User: A methionine in a loop of the target, a PaaI family thioesterase, sits against the first two helices of a 92-residue minibinder. How do substitutions in the binder change this interface?
Target sequence: MKGAGGPTAEAASFSSEASGTMSPDELNALVQRQFPDYAACRVTDASGTHLLMEADGTRLRTRPGGTISGPEQAGLVDLAAFLLINARLGRSTPMALTTSLQISYLNRPRPGLLRTHARMAKFGRRLCVVLAELSDEAGDLAASATVTYSVPPADAGRLTG
Starting binder: SSADEQIEYFLEALKLGEENPFPRFREQVYDIGFDFMEKNGFKDSEKFKRARELQKQAEEAKKSGASPEEIRRIHREMVEALEEAIAEKRQQ

Reply: That residue is the target's Met95, and a binder loop between those helices reaches toward the target's Phe35 and Asp78. Every structure here, and every gain, loss or lack of change, is computed rather than measured. Each step builds on the best design so far and is compared with it.

User: What happens with Y9V, L16I and F36V?

Reply: Predicted affinity decreases sharply. In the binder's first helix, Tyr9 lies against the target's Met95 and Val151 to Pro153, hydrogen bonding to Ser150 and the Met95 backbone. Binder Leu16 touches target Thr99, and binder Phe36 meets target Leu159. The variant has no reliable placement. Valine lacks tyrosine's reach and hydroxyl, a plausible cause, though the other substitutions may contribute.

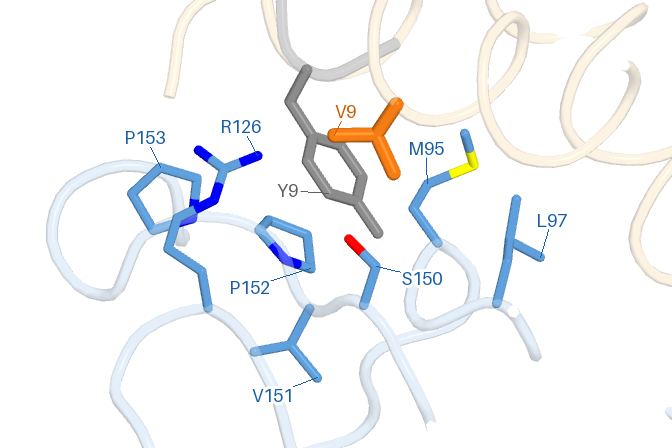
Y9V near the target's Met95, Ser150 and Pro152, with the old side chain gray, the new one orange and target residues blue. In every panel, a dashed line is a polar contact in that particular model; only those that persist from model to model count as bonds in the text.

User: And S2D with F22W?

Reply: This is expected to be a weaker binder, and its position on the target is uncertain. The binder's Ser2 has no steady contact, while its loop residue Phe22 rests on the target's Asp78, Thr98 and Leu101. Tryptophan may be too bulky there, but the added charge at position 2 could also matter.

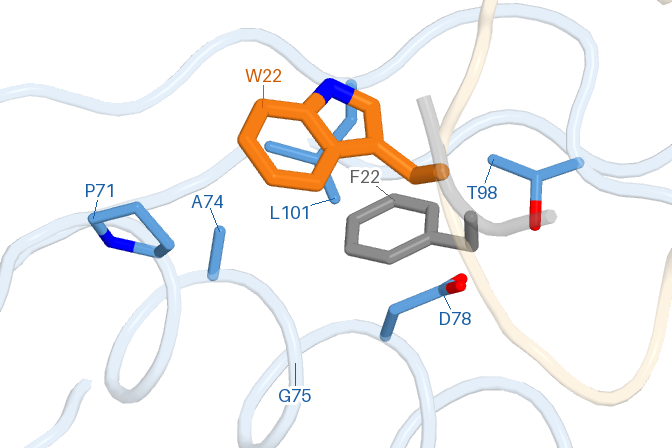
F22W beside the target's Asp78, Thr98 and Leu101.

User: What about F10I, R24L and Q28E?

Reply: Predicted affinity increases, and all three are kept. In the binder loop, Arg24 forms a salt bridge with the target's Asp37. Leucine gives that up and nestles among the target's Phe35, Tyr38, Asp78, Leu79 and Phe82, a largely hydrophobic pocket that probably suits a nonpolar side chain. Binder Ile10 only grazes target Met95, and binder Glu28 only brushes target Gln34. The binder's Glu5 also gains a salt bridge to target Arg125. Leu24 is the likeliest contributor, but it is not tested alone.

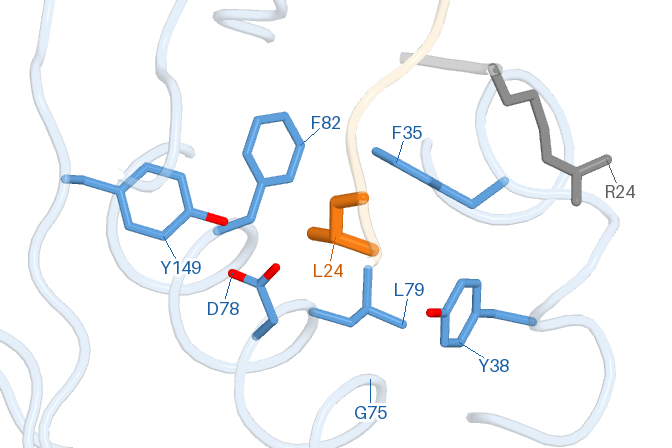
R24L among the target's Phe35, Tyr38, Leu79 and Phe82, with the old binder laid onto the new pose.

User: How do I32T and F36L fare?

Reply: Together they are predicted to be harmful. Both sit in the binder's second helix. Ile32 touches the target's Pro94 and Met95, whereas threonine keeps only Met95. Leucine at 36 loses phenylalanine's contact with target Leu159. The smaller side chains seem to fall short of this nonpolar surface.

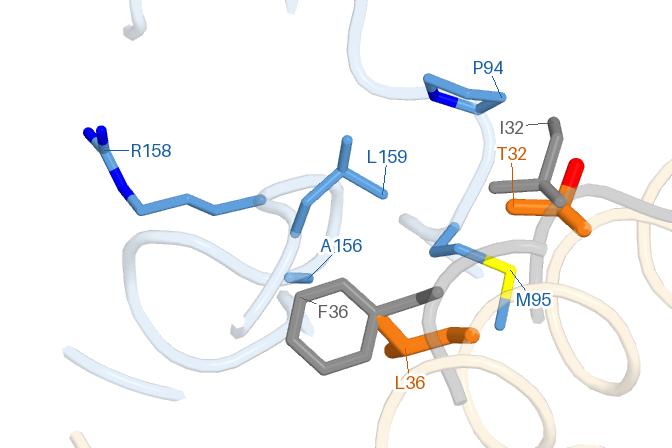
I32T and F36L near the target's Pro94, Met95 and Leu159.

User: What do A13W and I32F do?

Reply: They give what is expected to be a much weaker binder. The binder's Ala13, in the first helix, only skims the target's Met95 and Leu97, and tryptophan presses against both. Phenylalanine at 32 retains target Pro94 and Met95, while binder Glu5 loses its salt bridge. The contacts hardly explain so large a drop, though two bulky rings may shift the helices.

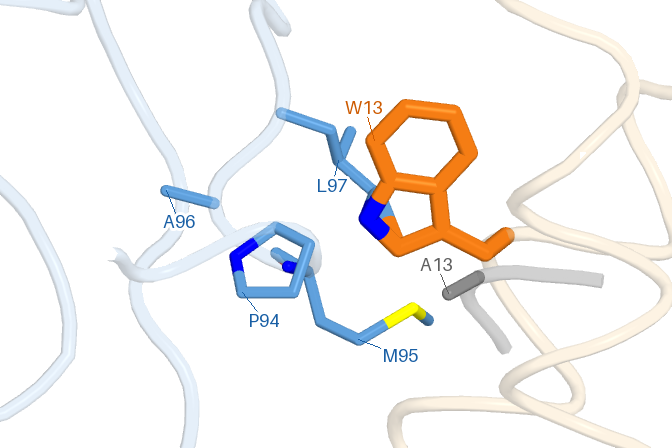
A13W beside the target's Met95 and Leu97.

User: And P23A, V29A and I32E?

Reply: Predicted affinity decreases steeply. The binder's Pro23 lies on the target's Ala74, Gly75 and Asp78, and alanine loses those contacts. Trimming binder Val29 gives up target Met95, while glutamate at 32 keeps target Pro94 and Met95. Binder Leu24 also slips away from target Leu79 and Phe82, suggesting that the rigid proline helps seat its neighbor in the pocket.

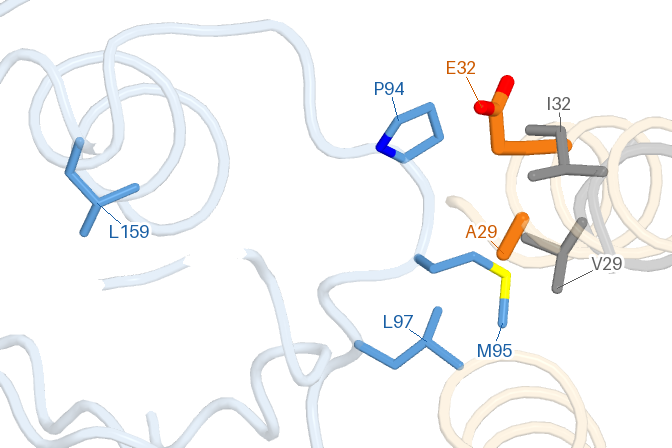
V29A and I32E near the target's Pro94, Met95 and Leu97.

User: What comes of Q6Y, R26S and I32E?

Reply: The result is expected to be a stronger binder and becomes the best design so far. The binder's Gln6 touches the target's Pro153 and Leu159, whereas tyrosine's broad ring lies across Pro152, Ala156 and Thr160. In the binder loop, serine keeps Arg26's contact with target Phe35 and adds a hydrogen bond to target Gln34. Binder Glu28 gains a salt bridge with target Arg33. Glu32 still meets target Pro94 and Met95, presumably through its methylene groups. I32E appears in both a loss and a gain, so its own effect is unresolved.

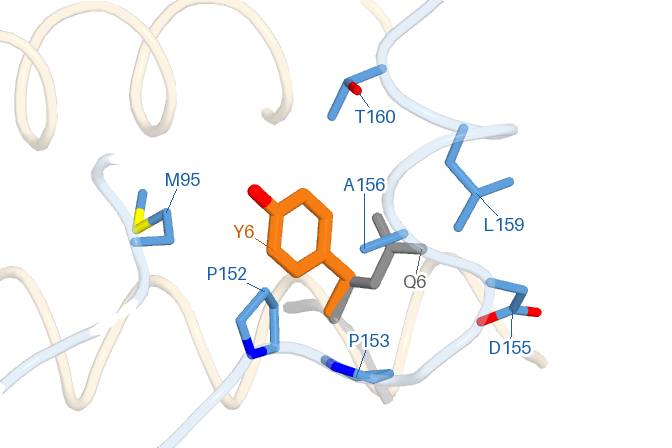
Q6Y beside the target's Pro152, Ala156 and Thr160.

User: What is the effect of F22L and E28I?

Reply: The pair is predicted to be very harmful, and no dependable bound structure emerges. The binder's Phe22 lies along the target strand from Thr98 to Leu101, where leucine would offer less flat surface. Binder Glu28, in the second helix, pairs with target Arg33 and hydrogen bonds to target Gln34. Isoleucine can do neither.

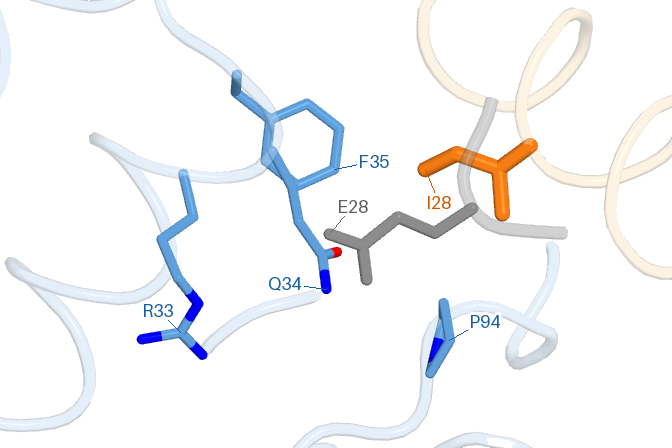
E28I near the target's Arg33, Gln34 and Pro94.

User: How about L16Q, L24R and S26R?

Reply: Predicted affinity decreases markedly. Arginine at binder position 24 pairs with the target's Asp37 again, but of leucine's pocket contacts it keeps only Phe35. Arginine at 26 loses the hydrogen bond to target Gln34, and glutamine at 16 leaves target Leu97. The salt bridge appears to be a poor trade for a filled pocket, though the blame may be shared.

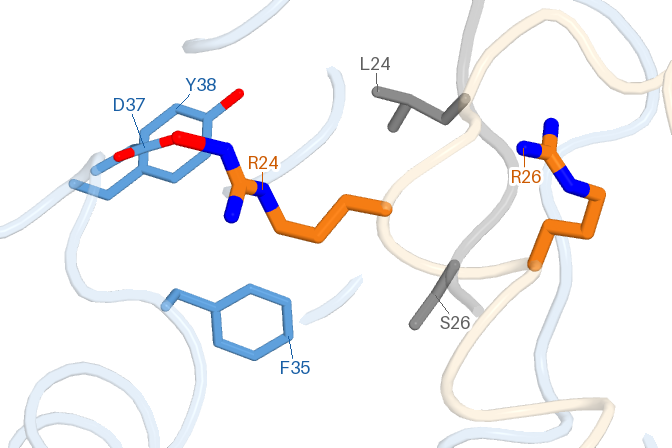
L24R and S26R near the target's Phe35, Asp37 and Tyr38, with the old binder laid onto the new pose.

User: And L24F, E28K and F36M?

Reply: This variant is expected to be a far weaker binder. Its placement is too uncertain to show new contacts. Phenylalanine may overfill the pocket that holds the binder's Leu24, lysine at 28 would put a positive charge near the target's Arg33, and methionine at 36 removes the ring resting on target Leu159.

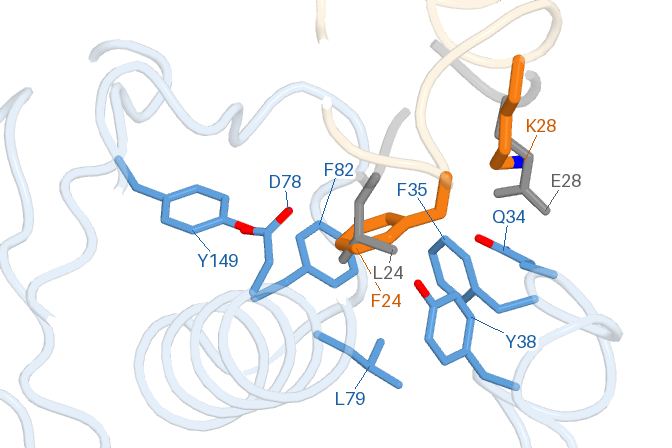
L24F and E28K near the target's Gln34, Phe35, Tyr38 and Phe82.

User: What follows from Y9L, E28F and E32D?

Reply: A large decrease in predicted affinity follows, with no trustworthy model of the complex. Leucine cannot make binder Tyr9's side-chain hydrogen bonds around the target's Ser150, and phenylalanine at 28 cannot pair with target Arg33. Aspartate at 32 would bring its charge closer to the backbone and offer less nonpolar surface to target Pro94 and Met95.

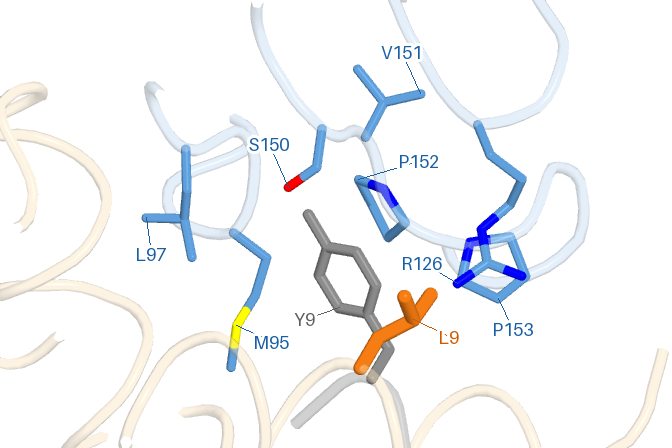
Y9L near the target's Met95, Ser150 and Pro152, with the variant laid onto the earlier design's pose.

User: What about S2D, S26H and E32V?

Reply: These are predicted to be harmful. The binder's Ser2 now hydrogen bonds to the target's Asp155, and aspartate loses that contact, perhaps through charge repulsion. Histidine at 26 reaches target Phe82 and Pro94 but gives up the hydrogen bond to Gln34. Valine at 32 loses target Pro94, and binder Glu28 loses its salt bridge. The added packing does not seem to make up for these losses.

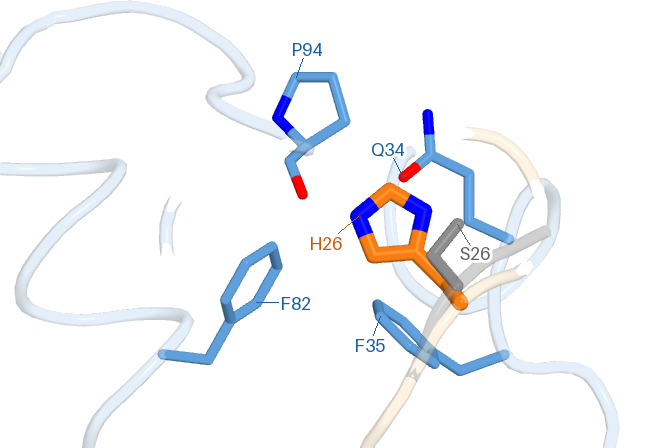
S26H among the target's Gln34, Phe35, Phe82 and Pro94.

User: How do Y6E, A13L and E27R turn out?

Reply: Predicted affinity decreases greatly, and the binder cannot be placed with confidence. Glutamate replaces the binder's Tyr6 ring with a charge beside the target's nonpolar Pro152 and Ala156. Leucine at 13 adds bulk near target Met95 and Leu97. Binder Glu27 has no steady target contact, so any role for its charge reversal is unclear.

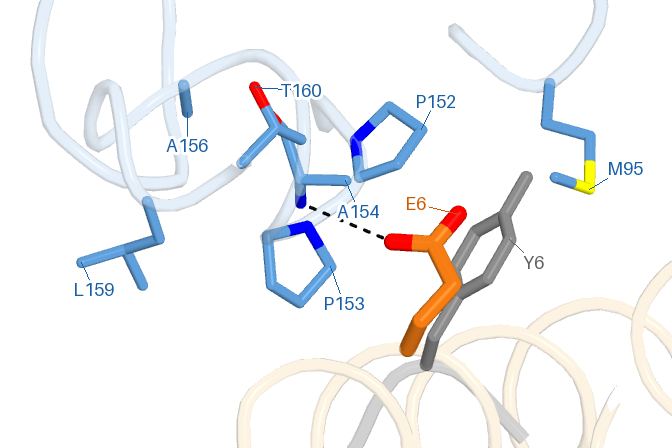
Y6E near the target's Pro152, Ala156 and Thr160.

User: And E5M, A13G and L16M?

Reply: A much weaker binder is expected, with no settled position on the target. All three lie in the binder's first helix. Methionine cannot keep Glu5's salt bridge, here to the target's Arg126. Glycine at 13 may loosen the helix, and methionine at 16 puts a more flexible chain where leucine meets target Leu97.

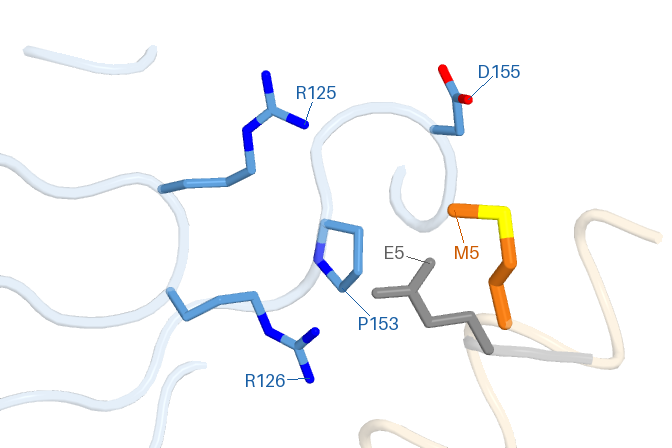
E5M near the target's Arg125, Arg126 and Pro153.

User: What happens with S2T, L24Y and F25I?

Reply: They are predicted to be strongly harmful, and the bound arrangement becomes unreliable. Tyrosine, like phenylalanine, may be too large for the pocket around the binder's Leu24. Isoleucine at 25 removes a ring that touches the target's Leu97. Threonine at 2 retains a hydroxyl that could bond to target Asp155, so it is the less obvious suspect.

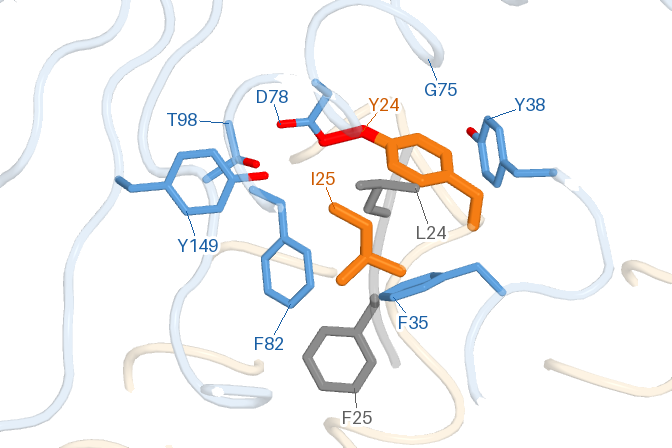
L24Y and F25I near the target's Phe35, Tyr38, Phe82 and Thr98.

User: What do L16V and L24I do?

Reply: Predicted affinity increases, and both are carried forward. Like leucine, the binder's Ile24 contacts the target's Phe35, Tyr38, Leu79 and Phe82, with a backbone hydrogen bond to Asp78. Valine at 16 has only a faint contact with target Leu97. Isoleucine's branching may fit the pocket better, but the contacts do not explain the gain.

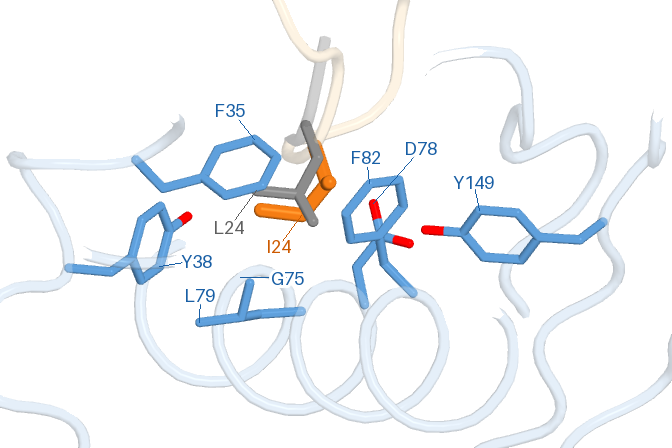
L24I among the target's Phe35, Tyr38, Asp78, Leu79 and Phe82.

User: Which design comes out best, and what does this target want?

Reply: The design from that step is best overall. It carries Q6Y, F10I, L16V, R24I, R26S, Q28E and I32E, has a confidently modelled interface, and is expected to be a much stronger binder than the start.
Final binder: SSADEYIEYILEALKVGEENPFPIFSEEVYDEGFDFMEKNGFKDSEKFKRARELQKQAEEAKKSGASPEEIRRIHREMVEALEEAIAEKRQQ

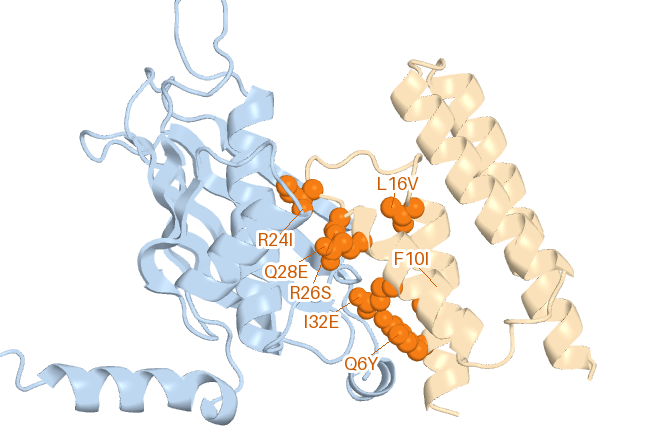
The final complex, with the target pale blue, the binder pale orange and side chains that differ from the start as orange spheres.

Reply: Substitutions always come in groups here, so preferences at single positions are inferences. In the binder loop, the predictions favor isoleucine or leucine at 24, filling the pocket of the target's Phe35, Tyr38, Leu79 and Phe82. Around it they favor Phe22 on the target strand, a rigid Pro23, and a small Ser26 bonding to target Gln34.

In the binder's first helix, they favor Tyr9 for packing and hydrogen bonds at target Met95 and Ser150, Tyr6 against target Ala156 and Thr160, and an acidic Glu5 near target Arg125 and Arg126. In the second, they favor Glu28 opposite target Arg33, Val29 and Glu32 over target Pro94 and Met95, and Phe36 on target Leu159.

They disfavor arginine or an aromatic ring at binder position 24, loss of the tyrosines or of the charge at 28, replacement of Ala13, and aspartate at 2.